Edits to a minibinder against the IS66 accessory protein TnpB

A tryptophan on a β-strand stood at the centre of the binding site on the target, the bacterial IS66 family insertion sequence element accessory protein TnpB. An 89-residue minibinder surrounded its ring with side chains from a strand and a helix. All structures and outcomes described here were computed, and none was measured.

Target sequence: MLSLGGNHRVFLCRHAVDFRRAHDGLCALVRDGFGDDPFSGDVFVFHNGAKDRVKLLLWDRNGFWLLYKRLEQGTFPFDVGGEGPRVEIERRDWR

Starting binder sequence: MKWKITEIRYNEKTNTQTVYFNNEDISQEFTAEKIFPDEKDRFSASEFIKEALTVLEFLKAVTDGDSIEFISEDFSNGKFEIVWIKEEE

That tryptophan was target Trp65, covered by binder Ala32, Lys34, Phe48, Glu51, Ala52 and Val55. The binder's third strand paired with the target backbone at Phe64, Leu66 and Tyr68, while its helix lay across a hydrophobic surface that included target Leu56, Leu67 and Trp94. Each step edited the binder and was compared with the reference, the best design up to that point.

1. Pro37Ala, in the loop after the pairing strand, was predicted to be strongly beneficial. Proline had rested against target Trp59 and Phe64. Alanine kept the Trp59 contact and formed a backbone hydrogen bond with target Asn62. Freeing the backbone from the proline ring may have let this loop settle better, although such an effect can depend on the surrounding sequence. This design became the reference.

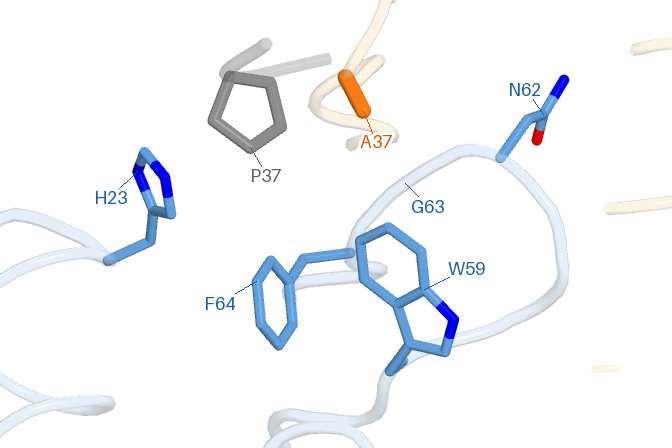
Pro37Ala, with the old side chain in gray, the new one in orange and target residues, including Trp59, Asn62 and Phe64, in blue. The close-ups each come from a single predicted structure, whose polar contacts are dashed; the text counts only contacts that most of the models share.

2. Glu47Thr/Lys60Ser/Lys79Glu was predicted to be neutral and was not kept. Of the two helix residues and one loop residue replaced, only Lys60 had grazed the target, at Trp94, and no replacement made a lasting contact. A salt bridge appeared between binder Asp64 and target Lys69 without evident benefit.

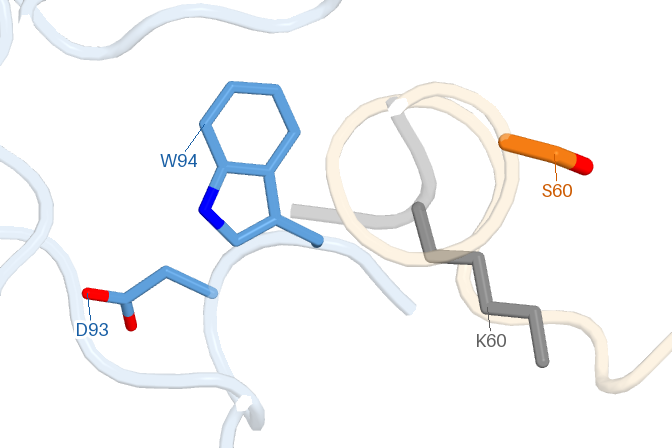
Lys60Ser beside target Asp93 and Trp94.

3. For Ala32Trp/Phe43Trp/Glu57Phe, the prediction was strongly deleterious. Binder Ala32 had packed against target Trp65, while Phe43 and Glu57 had only brushed target Trp65 and Trp94, respectively. The variant could not be placed reliably on the target. A tryptophan in the space of a methyl group may have crowded the paired strands, but no edit was tested alone.

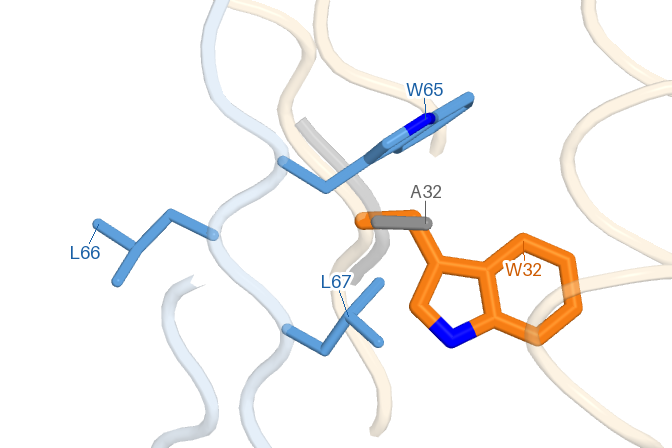
Ala32Trp with target Trp65, Leu66 and Leu67.

4. Thr63Val, at the end of the helix, was predicted to be deleterious. Valine retained threonine's contact with target Phe76 and added one with target Val54, so the contacts did not explain the loss. The threonine hydroxyl may have suited the helix end better than a methyl group.

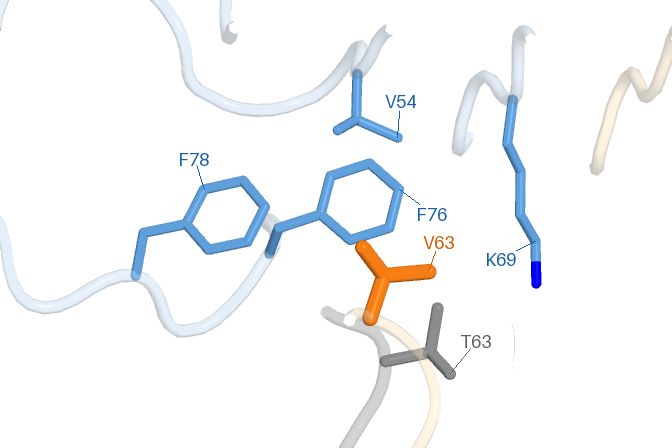
Thr63Val among target Val54, Lys69, Phe76 and Phe78.

5. In the adjoining loop, Asp64Glu was predicted to be neutral. Neither acidic side chain held a steady contact with the target, and the charge was unchanged. New packing elsewhere, including binder Trp3 against target Lys69, did not displace the reference.

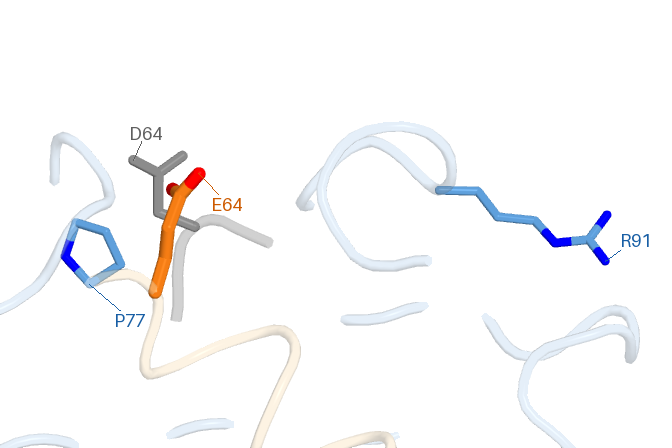
Asp64Glu near target Pro77 and Arg91.

6. The helix edit Ala61Tyr had a neutral predicted effect. Alanine and tyrosine both lay against target Trp94, and the larger side chain found no further partner. The position apparently had room for a ring without needing one.

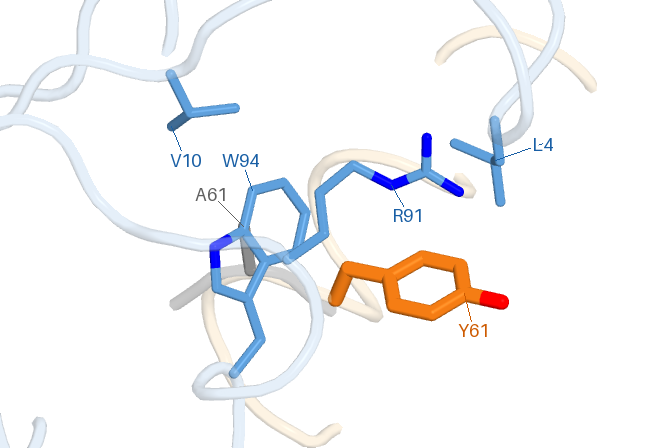
Ala61Tyr with target Leu4, Val10, Arg91 and Trp94.

7. Leu59Tyr, also in the helix, was predicted to be neutral. Leucine had touched target Lys69, whereas tyrosine reached target Val54, Leu67 and Phe76 as well. Binder Glu29 also gained hydrogen bonds to target Tyr68 and Arg70. The cost of putting a hydroxyl among nonpolar groups may have offset the wider contact.

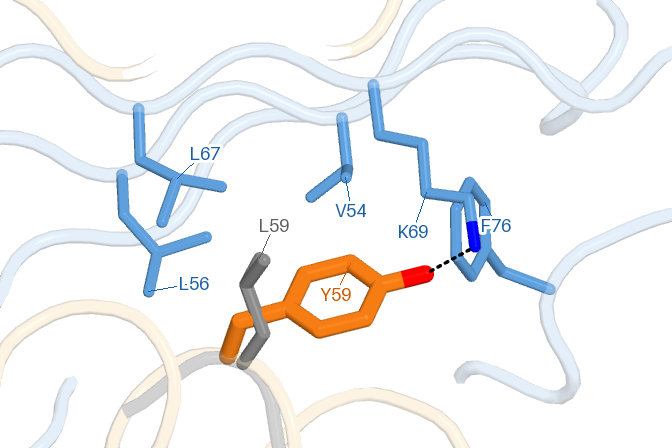
Leu59Tyr among target Val54, Leu67, Lys69 and Phe76.

8. On the pairing strand, Lys34His was neutral in the prediction. Lysine had formed a salt bridge with target Asp60 and hydrogen bonds to Asp60 and Asn62. Histidine kept only the packing against target Gly63 and Trp65, and binder Phe36 and Ala37 lost their contacts with target Asn62. This polar network therefore seemed dispensable, including the backbone bond gained in step 1.

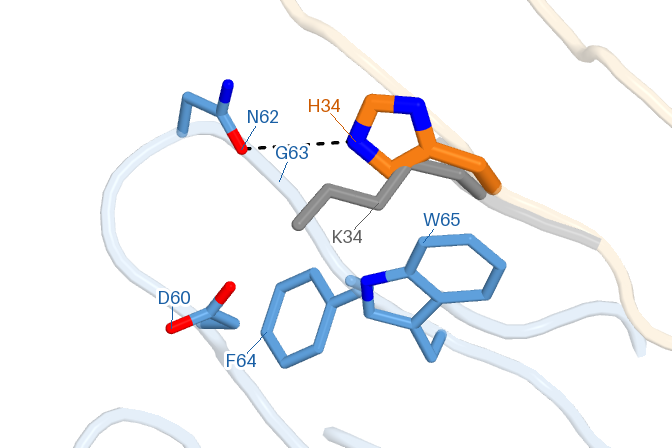
Lys34His with target Asp60, Asn62, Gly63 and Trp65.

9. Glu33Leu was predicted to be strongly deleterious. Glutamate had joined the strand pairing through a backbone hydrogen bond with target Leu66, and the leucine variant yielded no dependable model of the complex. Because leucine offers the same backbone groups, that contact did not account for the result. A preference for a polar side chain was one possible reading.

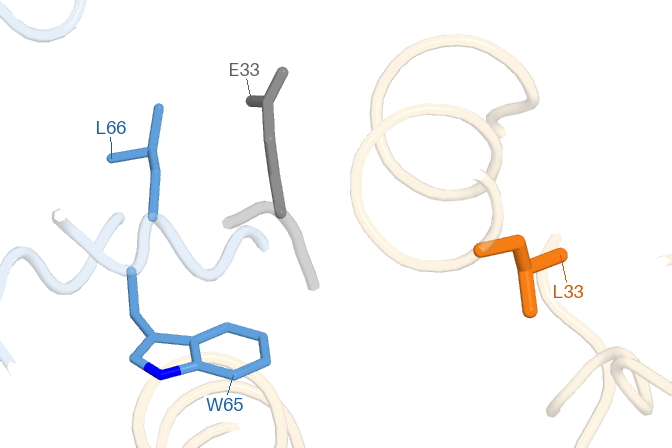
Glu33Leu, laid onto the reference's pose, beside target Trp65 and Leu66.

10. Further along the strand, Ile35Thr was predicted to be deleterious. Threonine preserved the backbone bond with target Phe64 and the contact with target His23, but lost isoleucine's packing against Phe64. Binder Lys34 also came close to the like-charged target Arg61. The smaller, more polar side chain probably covered the aromatic surface less well.

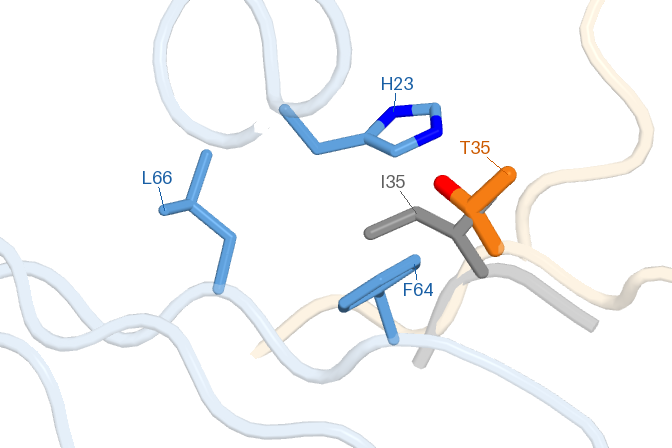
Ile35Thr with target His23, Phe64 and Leu66.

11. Thr31Met gave a neutral prediction. Both residues made the backbone hydrogen bond with target Tyr68, and methionine also leaned on that tyrosine. The extra packing seemed to add little at a position that worked mainly through its backbone.

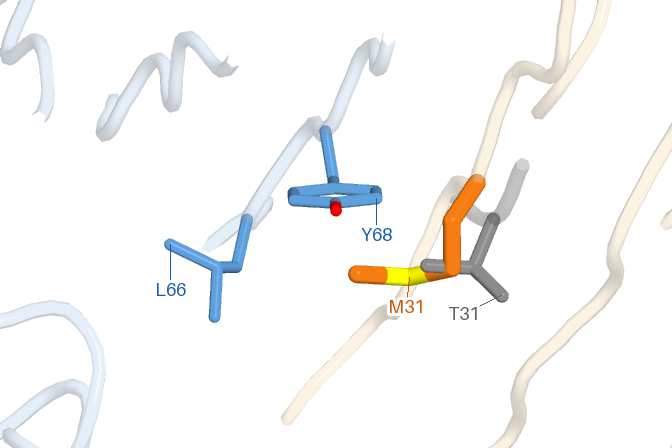
Thr31Met beside target Leu66 and Tyr68.

12. Asp64Leu was predicted to be deleterious. Aspartate had made no stable target contact, and leucine only skimmed target Pro77 and Asp93. Together with the tolerated glutamate of step 5, this suggested that the loop preferred an acidic or polar group to a hydrophobic one with little to bury against.

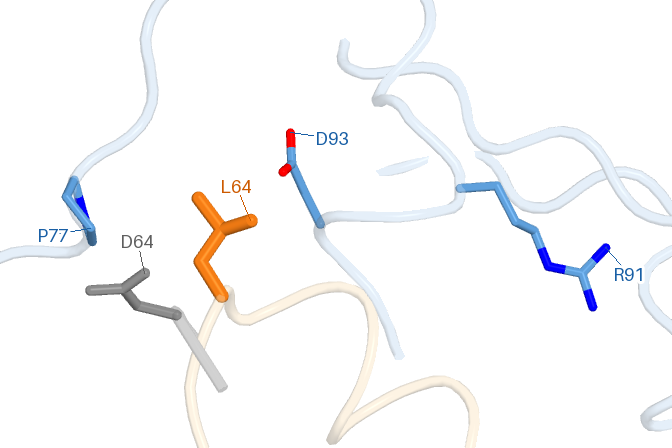
Asp64Leu near target Pro77, Arg91 and Asp93.

13. Taken together, Gln28His/Glu33Ser/Ala37Pro was predicted to be neutral and was not adopted. Binder residue 28 shifted from target Glu72 to Leu71, and serine kept the backbone bond with target Leu66. The restored proline lost the bond to target Asn62 and only grazed that region, yet the large gain of step 1 was not undone. New hydrogen bonds from binder Ser27 and Glu29 to target Arg70 may have compensated.

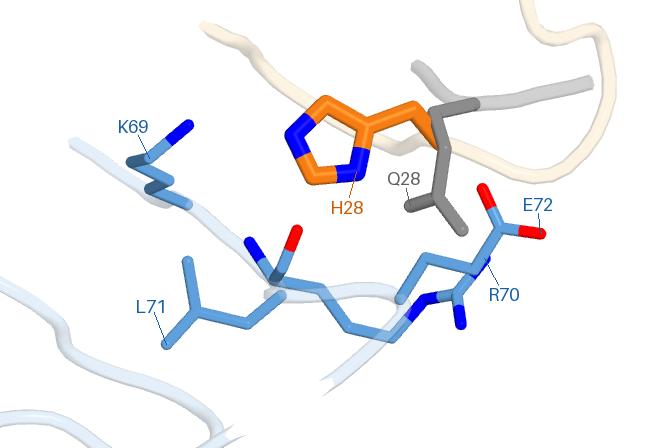
Gln28His with target Arg70, Leu71 and Glu72.

14. The predicted effect of Thr31Pro was strongly deleterious. Threonine had paired with the backbone of target Tyr68, as methionine had in step 11, but with proline no trustworthy complex emerged. Proline lacks an amide hydrogen and restricts backbone angles, so it probably broke the strand pairing.

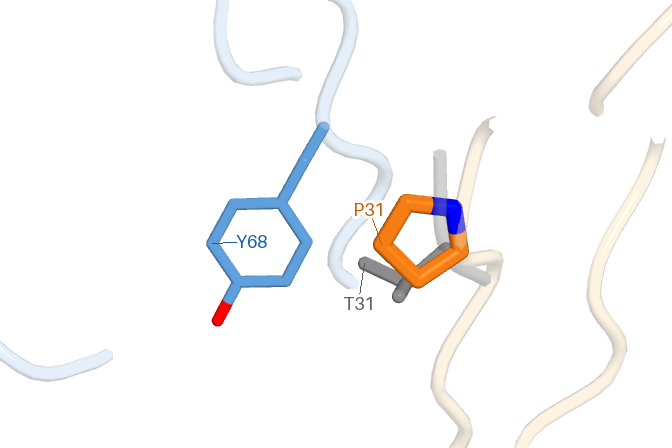
Thr31Pro opposite target Tyr68.

15. Phe30Leu, near the start of the strand, was predicted to be beneficial. Leucine lay against target Lys69 as phenylalanine had, while binder Glu29 gained packing and a backbone bond with target Arg70, and binder Ser27 bonded to target Glu72. A smaller side chain may have let the strands close together, although the Arg70 bond had also appeared in neutral steps. The edit joined Pro37Ala in the reference.

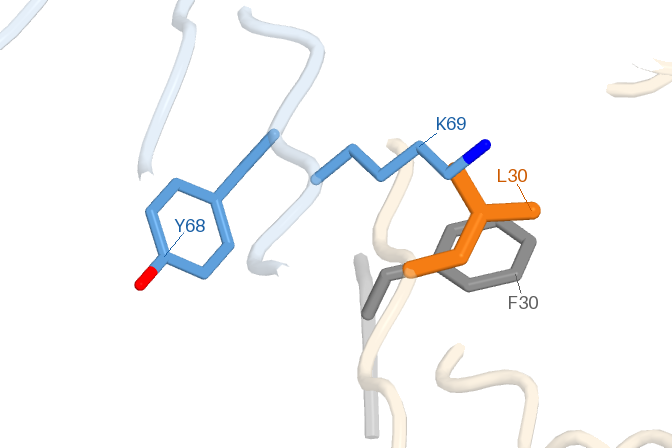
Phe30Leu beside target Tyr68 and Lys69.

16. Lys34Gln/Ile35Leu/Phe48Lys was predicted to be strongly deleterious. Binder Lys34 and Phe48 had both covered target Trp65, and Ile35 had touched target His23 and Phe64. After the edits, the binder's placement was uncertain. Putting a charge in place of an aromatic ring beside the tryptophan was a plausible cause, but the strand edits could not be excluded.

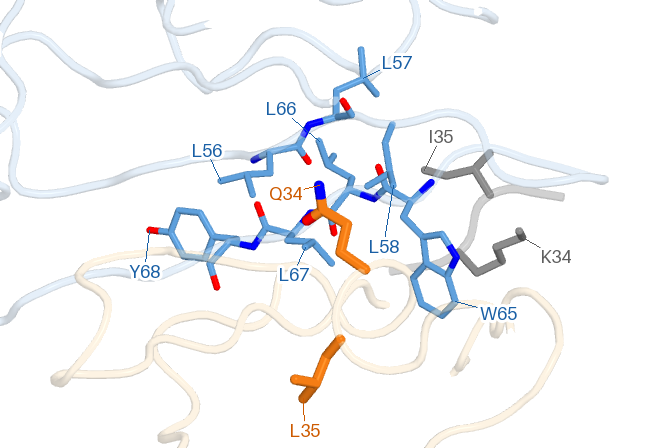
Lys34Gln/Ile35Leu, laid onto the reference's pose, with target residues including Trp65, Leu66, Leu67 and Tyr68.

17. For Glu33Ser/Leu59Met/Val83Lys, the prediction was beneficial. Methionine kept the contacts that leucine now made with target Leu56, Leu67 and Lys69, and added Val54 and Tyr68. Serine maintained the backbone bond with target Leu66, binder position 83 stayed out of steady contact, and binder Ser27 lost its bond to target Glu72. Flexible methionine may have fitted the hydrophobic surface better, but its contribution was not isolated. All three edits entered the reference.

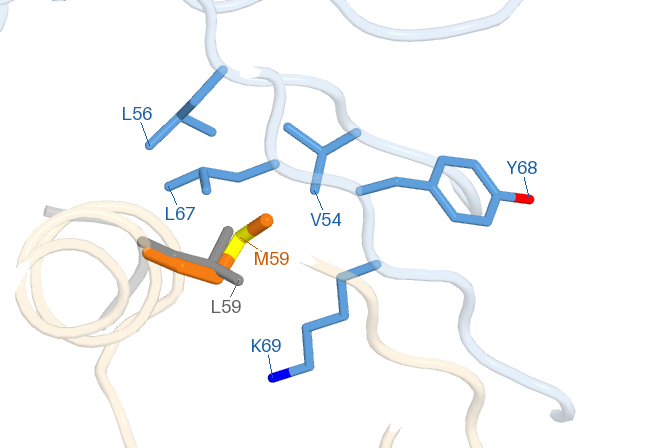
Leu59Met among target Val54, Leu56, Leu67, Tyr68 and Lys69.

18. On its own, Gln28His was predicted to be neutral. Glutamine had rested on target Leu71, and histidine touched both Leu71 and Glu72. This loop at the rim of the interface appeared to accept either polar side chain, and the reference kept glutamine.

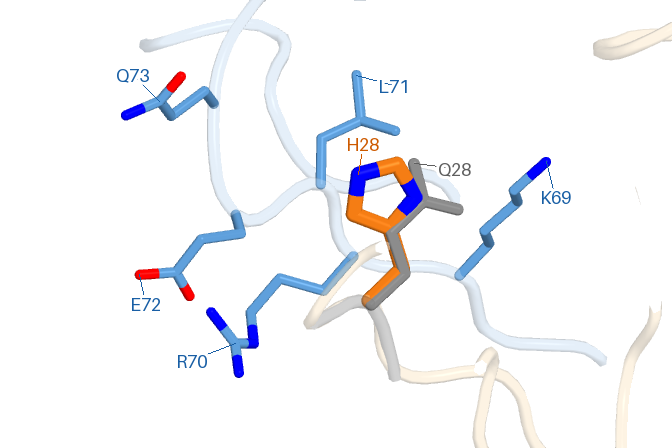
Gln28His near target Leu71, Glu72 and Gln73.

19. Leu30Gln was predicted to be neutral and was not carried forward. Glutamine took over the packing against target Lys69. Binder Ser27 gained a backbone bond with target Glu72, while binder Glu29 lost its packing against target Arg70. The gain in step 15 thus seemed to owe more to removing the ring than to leucine's hydrophobicity.

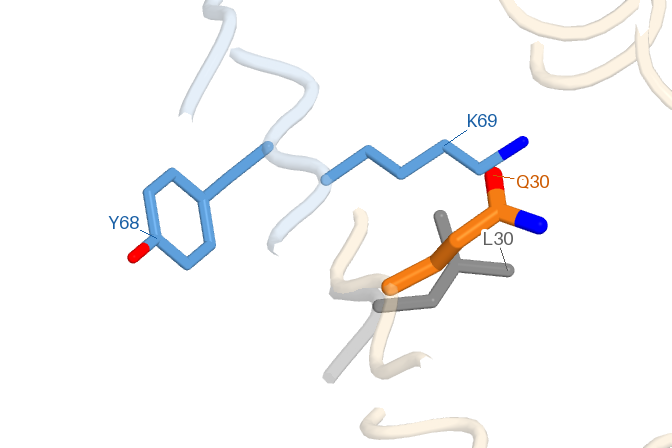
Leu30Gln beside target Tyr68 and Lys69.

The best design was that of step 17, which carried Phe30Leu/Glu33Ser/Pro37Ala/Leu59Met/Val83Lys. It was predicted to be far better than the starting binder, and its interface was modelled with confidence.

Final binder sequence: MKWKITEIRYNEKTNTQTVYFNNEDISQELTASKIFADEKDRFSASEFIKEALTVLEFMKAVTDGDSIEFISEDFSNGKFEIKWIKEEE

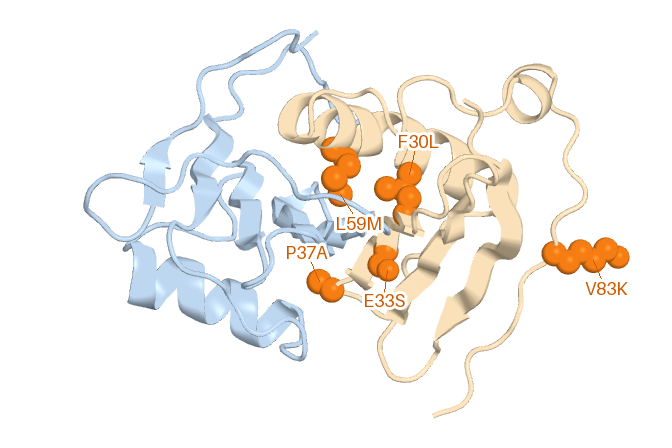
The final complex, with the target in pale blue, the binder in pale orange and the side chains that differ from the start as orange spheres.

The predictions favored a binder whose strand paired through residues 29, 31, 33 and 35 with target Arg70, Tyr68, Leu66 and Phe64. Along that strand they preferred leucine or glutamine to phenylalanine at 30, polar glutamate or serine to leucine at 33, and isoleucine to threonine at 35. Alanine was favored at 37, although proline was tolerated there alongside other edits.

The favored design also enclosed target Trp65 with a small Ala32 and nonpolar Phe48, Ala52 and Val55, and covered the neighbouring hydrophobic surface with binder Phe58, Met59 and Val62. These choices rested on contacts or combined edits rather than isolated tests. At the helix end, the predictions favored threonine at binder position 63 and an acidic residue at 64. They argued against proline at 31, hydrophobic replacements at 33, 63 and 64 and, less certainly, added bulk or charge around target Trp65. Larger side chains at 31, 59 and 61 were accommodated, but size alone brought no predicted gain in binding.